A two-helix minibinder against a Thermoprotei aspartic protease

A glutamate sits on a helix of the target, its acidic side chain next door to a leucine, with strands and loops making up the surrounding site. The target is a Clan AA aspartic protease from Thermoprotei, and the binder is a 68-residue minibinder with two helices. Every structure and every effect on binding described here is computed, and none is measured.

Target sequence: MGHVRVKAKVCDAQGARCIEAECLVDTGATLSVIPRSLARELGVEVVDRDRVETGAGVVEVDRGVALIEVEGRKTVSNVWISDVTDKVLIGAVTLELAGLKLDPRTGRLEPAQLLLHRLA

Starting binder: SDEEALRHFQEAYRSAKRAYDRARRRIGGRGPSRQERRELRNFEDLLGLLEDRTERARRRARRARAAQ

Predicted complex (target, then binder):
Amino acid sequence: MGHVRVKAKVCDAQGARCIEAECLVDTGATLSVIPRSLARELGVEVVDRDRVETGAGVVEVDRGVALIEVEGRKTVSNVWISDVTDKVLIGAVTLELAGLKLDPRTGRLEPAQLLLHRLA
Amino acid sequence: SDEEALRHFQEAYRSAKRAYDRARRRIGGRGPSRQERRELRNFEDLLGLLEDRTERARRRARRARAAQ
């Protein structure tokens, strides 16, 4: 299984500190995931903790809020702060906020509006 | 600035509200799956947070104007 890669700008909730990063798209993740060192560097504030079911059981994960720009679509979305990977994962909620869907045929992100027009 | 922060949170709230409404319409009357329930709760939590941040920003902007 290959990961879909996308360049995104990741910032604290106010957009005061940002970086551009190559991110992995993981639609199986409800929330996007930001590594802890990056969250600290950007000043992403922890606002709550979530219980997340994994293959190894339920774990608690810090939750924060970040500004994420992907494919020219800027969103403020909840994120998990975790070192499960050293890259940013773009999850389902961020994509929905951005109005994007992963096209499984091409492995690319497409505007959700475009897919709706094709169904009509 | 405090005015910029206010605008930022207002725009974020409107975007999150649209996404939430789209998700609810997609589910419709069939009832949400477990994953869909988690997504809806996450949107609701985000909307609540954005309301709080917007109100804080509004108060700061009003105080800044009053001090001029």
């Amino acid at each position: 299984m290959g990961h879909v890669r996308v360049k995104a700008k990741v910032c604290d909730a106010q957009g005061a500190r940002c970086i551009e990063a190559e991110c992995l798209v993981d639609t199986g993740a409800t929330l996007s995931v930001i590594p802890r060192s990056l969250a600290r560097e950007l000043g992403v504030e922890v606002v709550d903790r979530d219980r997340v079911e994994t293959g190894a059981g339920v774990v608690e994960v810090d939750r924060g809020v970040a500004l994420i720009e992907v494919e020219g679509r800027k969103t403020v979305s909840n994120v998990w702060i975790s070192d499960v990977t050293d890259k940013v994962l773009i999850g389902a909620v961020t994509l929905e906020l951005a109005g994007l869907k992963l096209d499984p045929r091409t492995g690319r992100l497409e505007p959700a509006q475009l897919l709706l027009h094709r169904l009509a | 600035s405090d005015e910029e922060a206010l605008r930022h949170f207002q725009e974020a709230y409107r975007s999150a509200k649209r996404a939430y409404d789209r998700a609810r319409r997609r589910i419709g009357g069939r009832g949400p799956s477990r994953q869909e329930r988690r997504e809806l709760r996450n949107f609701e939590d985000l909307l609540g947070l954005l309301e709080d941040r917007t109100e804080r920003a509004r108060r700061r902007a009003r105080r800044a104007r009053a001090a001029q």

Each variant is built on the best design so far, the reference, and compared with it. The first reference is the starting binder, which cannot be placed on the target with confidence.

The first mutation is Ala19Arg, in helix 1 of the binder, and the predicted outcome is a decline in binding. A methyl group gives way to a long, positively charged side chain, but neither design has a reliable pose, so there are no contacts to explain the result. Ala19 stays.

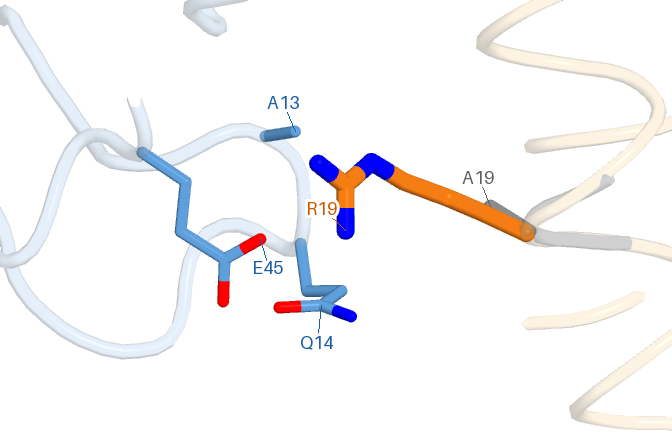
Ala19Arg near target Ala13, Gln14 and Glu45, with the old binder laid onto the new pose, the old side chain gray, the new one orange and target residues blue. These views use one predicted model apiece and draw its polar contacts as dashes; some don't hold up in repeat predictions, and the text doesn't count them.

The Arg26Thr variant, also altered in helix 1, is predicted to be a worse binder than the reference. Threonine removes a charge and is less comfortable in a helix, though with both poses uncertain, either explanation is a guess. Arg26 stays.

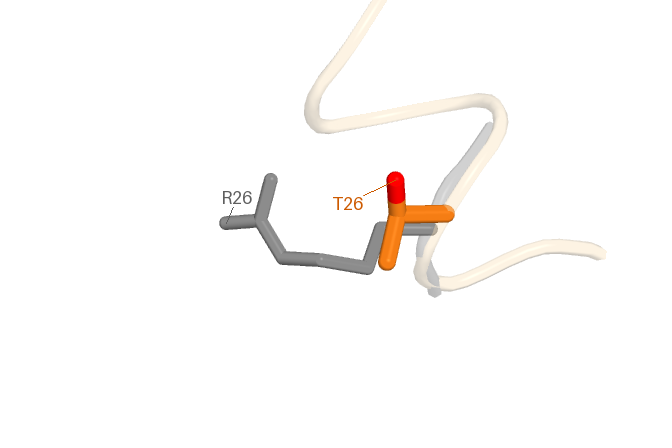
Arg26Thr, with the old binder laid onto the new pose and no target residue near enough to draw.

With Ala23Leu, in helix 1, the binder is predicted to hold the target far more tightly. It now takes up a defined position, yet Leu23 only grazes target Glu96, too little contact to explain so large a gain. Leucine may instead steady the binder's own helices. This variant becomes the reference.

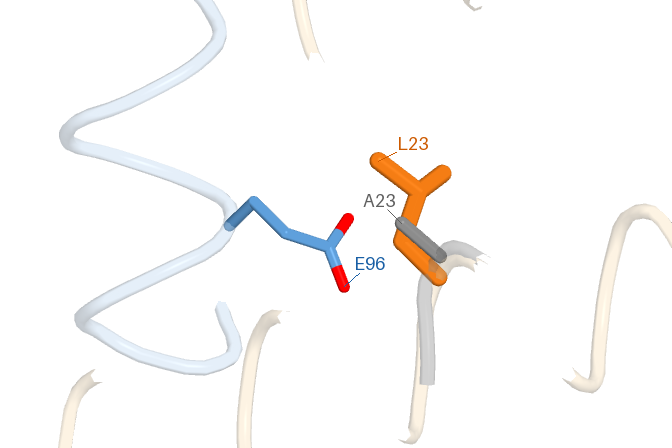
Ala23Leu beside target Glu96.

Next come Arg26Lys in helix 1 and Arg53His in helix 2, and the computed outcome is a steep decline. In the reference, Arg26 forms a salt bridge with target Glu96, despite the like charge of target Lys101 nearby, and Arg53 pairs with target Glu45. The variant has no dependable pose. Lysine has less reach than arginine and histidine is mostly neutral, so either bridge could have suffered. Neither mutation is kept.

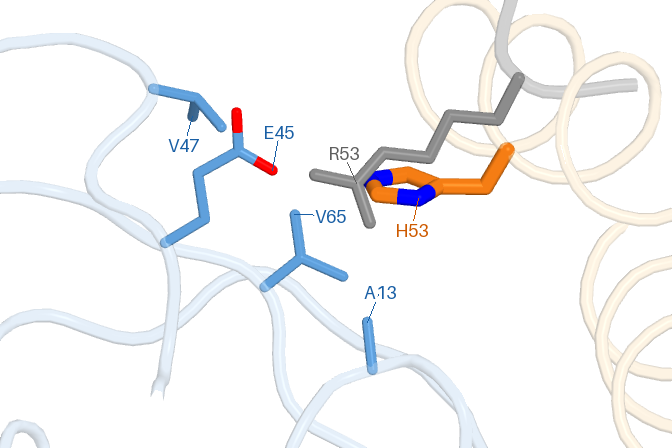
Arg53His with target Ala13, Glu45, Val47 and Val65.

The variant carrying Leu23Lys and Arg26Tyr is predicted to be a far worse binder than the reference. Both helix 1 positions previously met target Glu96, the leucine lightly and the arginine through its charge, and now the binder's placement is uncertain. A new positive charge at 23 apparently cannot make up for what is removed, though the two effects cannot be separated. The reference stands.

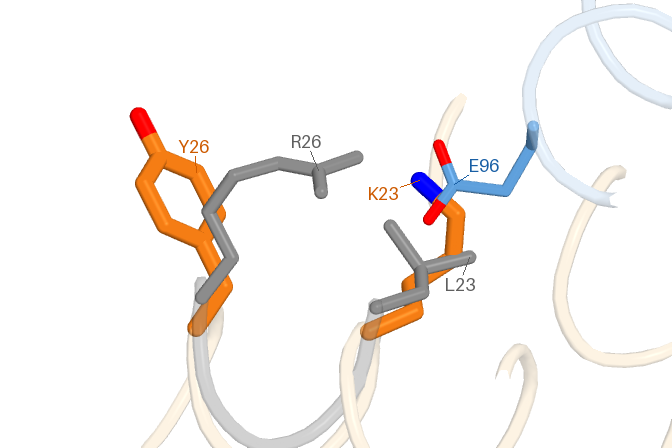
Leu23Lys and Arg26Tyr with target Glu96.

With Gln35Ile and Leu46Pro, both in helix 2, modelled binding is much weaker. Gln35 only brushed target Thr27, Thr30 and Ala92, whereas Leu46 rested against Ser77, Asn78 and Leu97. The variant no longer docks convincingly. Proline is the likelier culprit, since it disrupts a helix as well as removing the leucine's packing, but it is not tested alone. Both mutations are dropped.

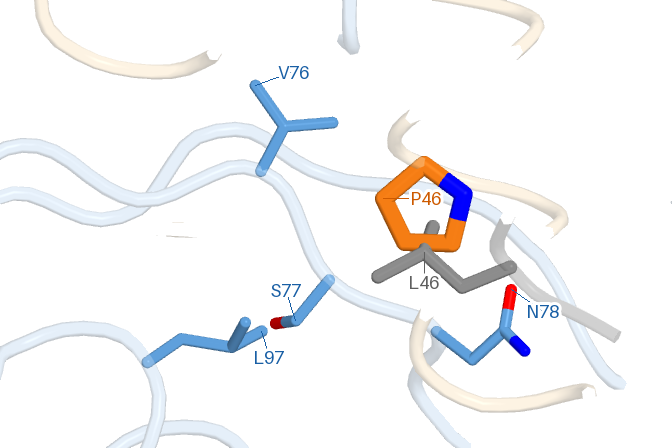
Leu46Pro with target Val76, Ser77, Asn78 and Leu97.

Ser15Gln is made in helix 1, and the predicted outcome is an improvement. Serine had no consistent contact with the target. Glutamine hydrogen-bonds to the backbone of target Lys74 and Leu97 and lies against Thr75 and Leu97, so its extra length seems to let it link a target strand and helix. Elsewhere, binder Leu50 gains packing against target Val76, while binder His8 loses its packing against Gln14. Gln15 is carried forward.

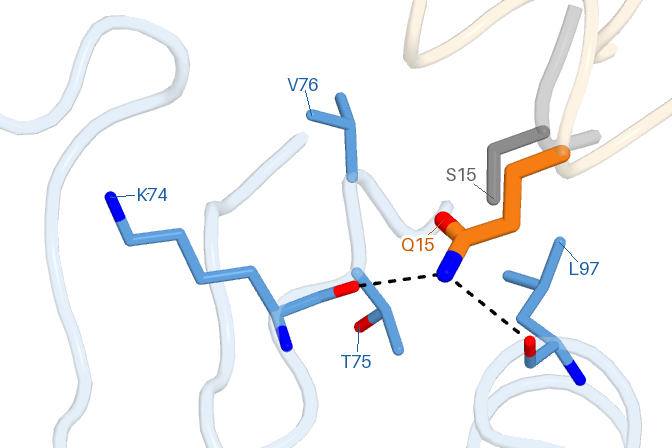
Ser15Gln with target Lys74, Thr75, Val76 and Leu97.

The variant combining Leu23Tyr in helix 1 with Asp45Gln in helix 2 is computed to be a far worse binder than the reference. Tyrosine loses the leucine's light touch on target Glu96, and the salt bridge from Asp45 to target Arg63 becomes a hydrogen bond. Binder Ala19, Arg38 and Glu39 also lose contacts with target Glu96, Thr30 and Val93, respectively. That suggests a wider shift in how the binder sits, which either mutation might cause. Neither is kept.

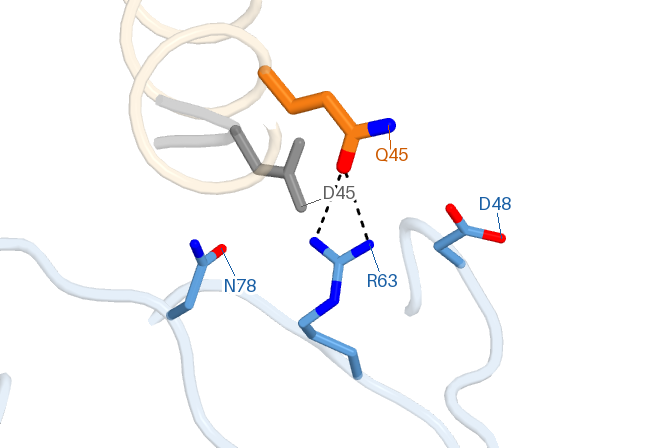
Asp45Gln with target Asp48, Arg63 and Asn78.

With Arg22Lys and Arg26Tyr, the binder is expected to bind much less tightly. Both helix 1 arginines formed salt bridges with target Glu96, and Arg22 also hydrogen-bonded to its backbone. Lys22 instead lies against target Leu114, and Tyr26 just reaches Ala120, at the end of the target chain. Binder Ala19 loses its packing against Glu96, and binder Arg38 its hydrogen bond to Thr30. Losing the hold on Glu96 is a plausible cause, and the arginines stay.

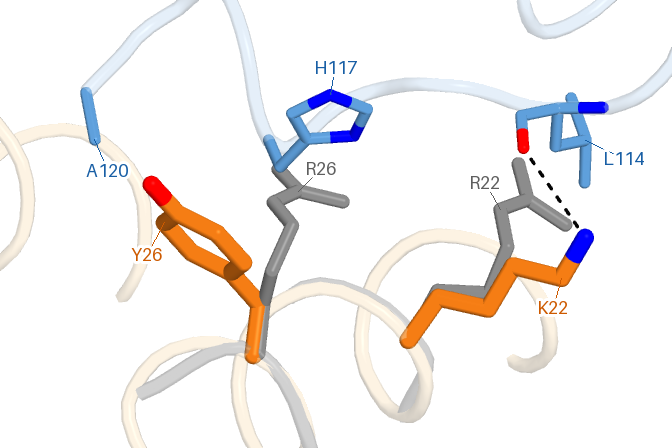
Arg22Lys and Arg26Tyr with target Leu114, His117 and Ala120, the old binder laid onto the new pose.

Ala19Gln in helix 1 is paired with Arg34Lys in helix 2, and predicted binding falls sharply. Ala19 sat against target Glu96 and Leu97, and Arg34 formed a salt bridge with target Glu53. The variant cannot be placed reliably. A polar amide may be unwelcome at 19, or lysine may make the bridge less well. The reference is unchanged.

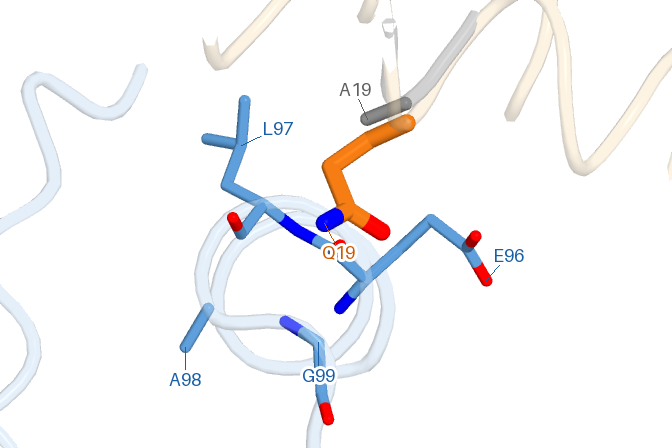
Ala19Gln with target Glu96, Leu97, Ala98 and Gly99, the variant laid onto the earlier design's pose.

The variant with His8Tyr and Phe9Leu is predicted to be a much poorer binder than the reference. These residues, early in helix 1, met a target loop, His8 hydrogen-bonding to the backbone of Ala13 and Phe9 leaning on Gln14. No trustworthy pose remains. The loop may need the histidine's hydrogen-bond geometry, the phenylalanine's flat ring or both, and the original pair is retained.

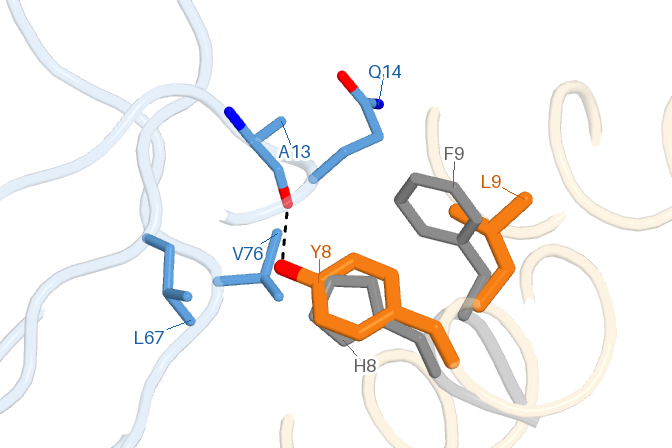
His8Tyr and Phe9Leu with target Ala13, Gln14, Leu67 and Val76.

With Asn42Ala and Arg53Phe, both in helix 2, the binder is predicted to bind more tightly. Asn42 lay against target Leu31, whereas Ala42 hydrogen-bonds through its own backbone to target Asn78. Phe53 gives up the salt bridge to target Glu45 and covers Ala13, Val47 and Val65, a nonpolar patch that should suit an aromatic ring. Binder Arg56 takes over the bridge, while His8 and Phe9 gain packing against target Gln14 and Ala13, respectively. The credit cannot be divided, and both mutations enter the reference.

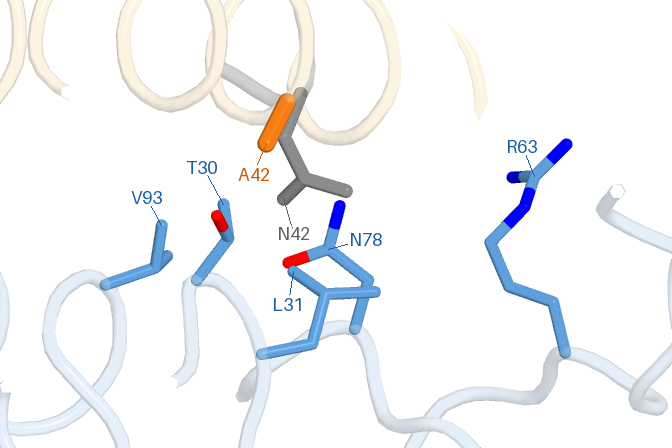
Asn42Ala with target Thr30, Leu31, Arg63, Asn78 and Val93.

Ala19Leu is introduced in helix 1, and the computed outcome is essentially no change. Leucine lies against target Glu96 and Leu97 just as alanine did, so there seems to be room for a larger nonpolar group. Near the start of the helix, contacts are traded: binder His8 and Phe9 give up contacts with the target's Ala13 and Gln14 loop and gain Leu67 and Val76, while binder Ala5 picks up Gln14. The reference keeps Ala19.

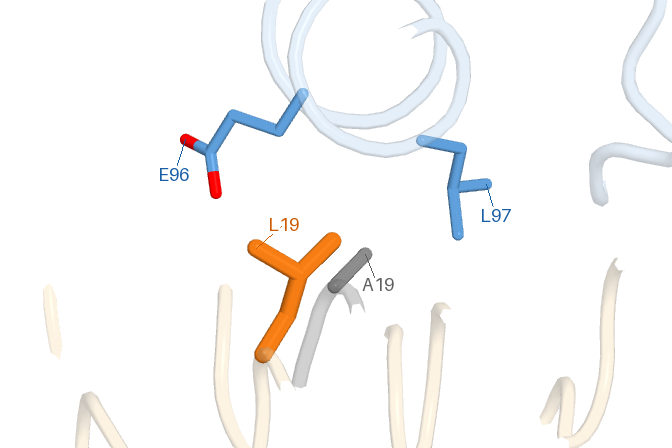
Ala19Leu with target Glu96 and Leu97.

The Leu49Phe variant, altered in helix 2, is predicted to be about as good a binder as the reference. The ring keeps the leucine's contacts with target Val47 and Val65 and extends to Arg63 and Asn78, while binder Leu46 gains target Ser77. Reaching these polar neighbours apparently adds little, and Leu49 stays.

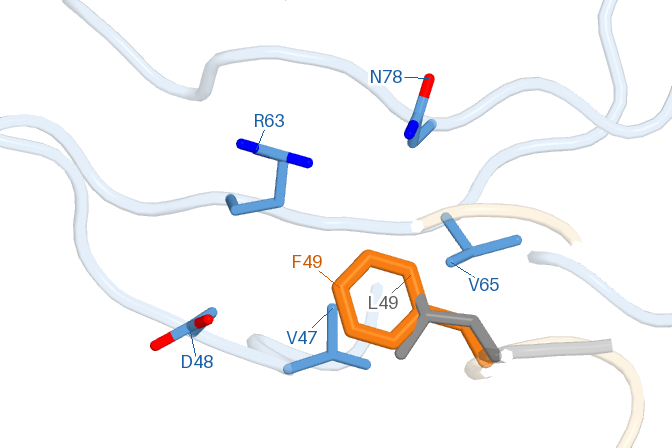
Leu49Phe with target Val47, Asp48, Arg63, Val65 and Asn78.

With Arg56Glu, in helix 2, modelled binding is about as tight as before. The salt bridge to target Glu45 disappears, and the glutamate finds no lasting partner. Binder Gln35 also loses its hydrogen bond to the backbone of target Thr27, and Leu49 its contact with target Val65. Since even charge reversal is tolerated, this bridge probably contributes little. The mutation is not adopted.

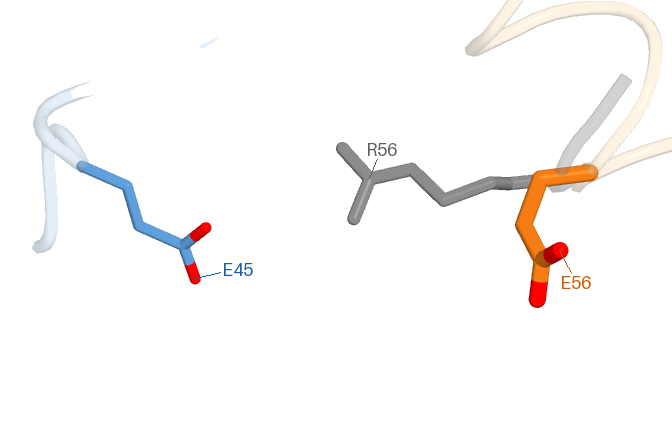
Arg56Glu with target Glu45.

Glu39Gln and Leu46Gln are made together in helix 2, and the predicted outcome is a large decline. Glu39 rested on target Ala92, while Gln39 only skims Thr30, Ala92 and Val93. Leu46 packed against target Asn78 and Leu97, while Gln46 hydrogen-bonds to the backbone of Val76 and Asn78 and touches Ser77. Binder Gln15 gains packing against target Thr75, but Ala42 loses its bond to Asn78 and His8 its packing against Gln14. The new hydrogen bonds may not repay the lost nonpolar contact with Leu97, although the charge removed at 39 could also matter. Both are discarded.

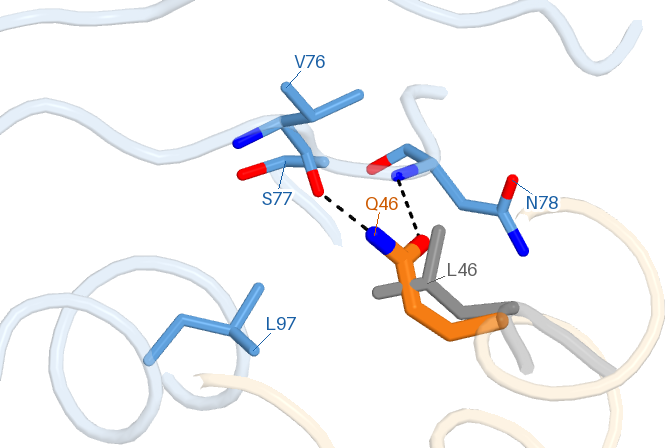
Leu46Gln with target Val76, Ser77, Asn78 and Leu97.

The Leu49Val variant is expected to bind about as well as the reference. The smaller side chain still reaches target Val47 and Val65, and binder Asp45 gains packing against target Arg63. Position 49 thus seems indifferent to size among the nonpolar residues tried. The leucine remains.

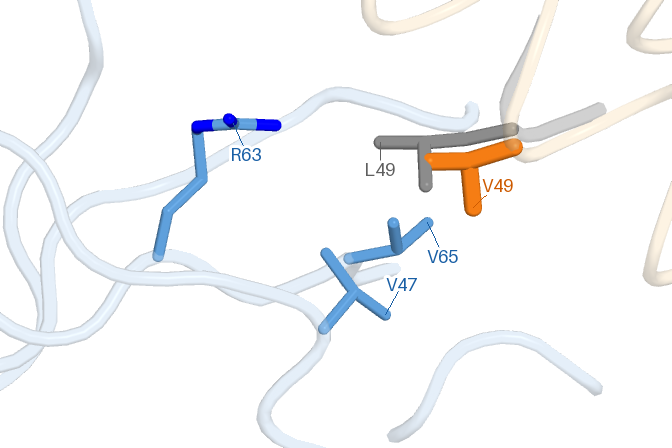
Leu49Val with target Val47, Arg63 and Val65.

With Leu46Met, the binder is predicted to bind less tightly. Methionine lies along target Val76, Ser77 and Asn78 but lacks the leucine's contact with Leu97. Binder Gln15 exchanges its hydrogen bond to the Leu97 backbone for one to Thr75, His8 leaves target Ala13 and Gln14 for Leu67, and Ala5 meets Gln14. As with glutamine at 46, the loss of contact with Leu97 is a plausible cause, and here the mutation stands alone. Leu46 is kept.

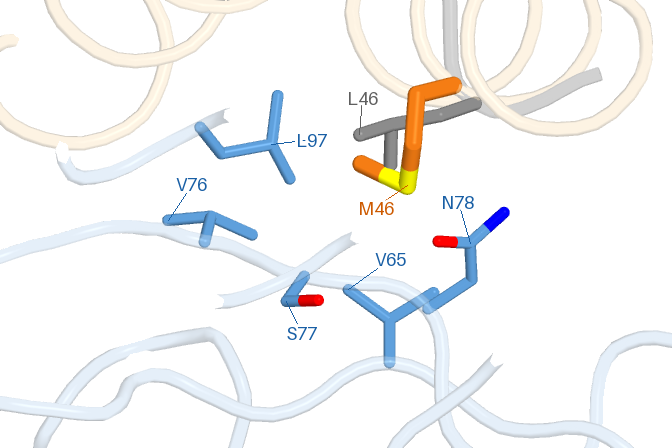
Leu46Met with target Val65, Val76, Ser77, Asn78 and Leu97.

The best design overall carries Ser15Gln, Ala23Leu, Asn42Ala and Arg53Phe. It is predicted to bind far better than the start, with a confidently modelled interface.

Final binder: SDEEALRHFQEAYRQAKRAYDRLRRRIGGRGPSRQERRELRAFEDLLGLLEDFTERARRRARRARAAQ

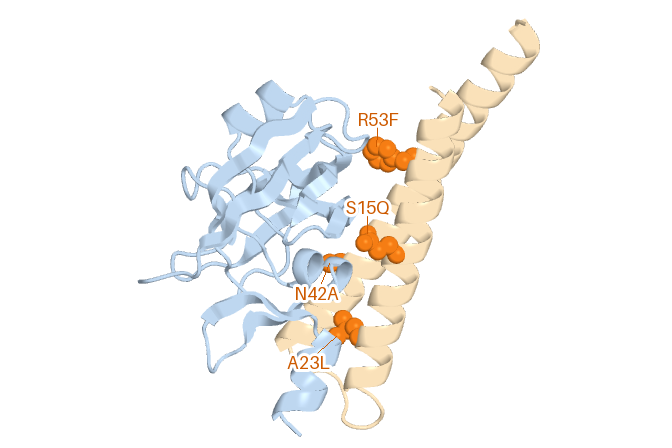
The whole final complex, with the target pale blue, the binder pale orange and the side chains that differ from the start as orange spheres.

The predictions favor a binder that gathers around target Glu96 and Leu97. Arginines at binder positions 22 and 26 pair with the glutamate, nonpolar Ala19, Phe43 and Leu46 meet the leucine, and a glutamine at 15 reaches the backbone of Leu97 and Lys74. Leucine is strongly favored over alanine at 23, though its contacts do not show why. Further along, binder His8 and Phe9 hold the target's Ala13 and Gln14 loop, and an alanine at 42 is favored together with a phenylalanine at 53 that covers target Val47 and Val65.

There is latitude at 49, where valine, leucine and phenylalanine fare alike, at 19 for leucine, and at 56 for either charge. The predictions argue against arginine at 19, threonine at 26 and even a conservative methionine at 46. On the less direct evidence of paired mutations, they also discourage proline or glutamine at 46, replacing Leu23 or the arginines facing Glu96, neutralizing binder Glu39 or Asp45, and disturbing His8 and Phe9.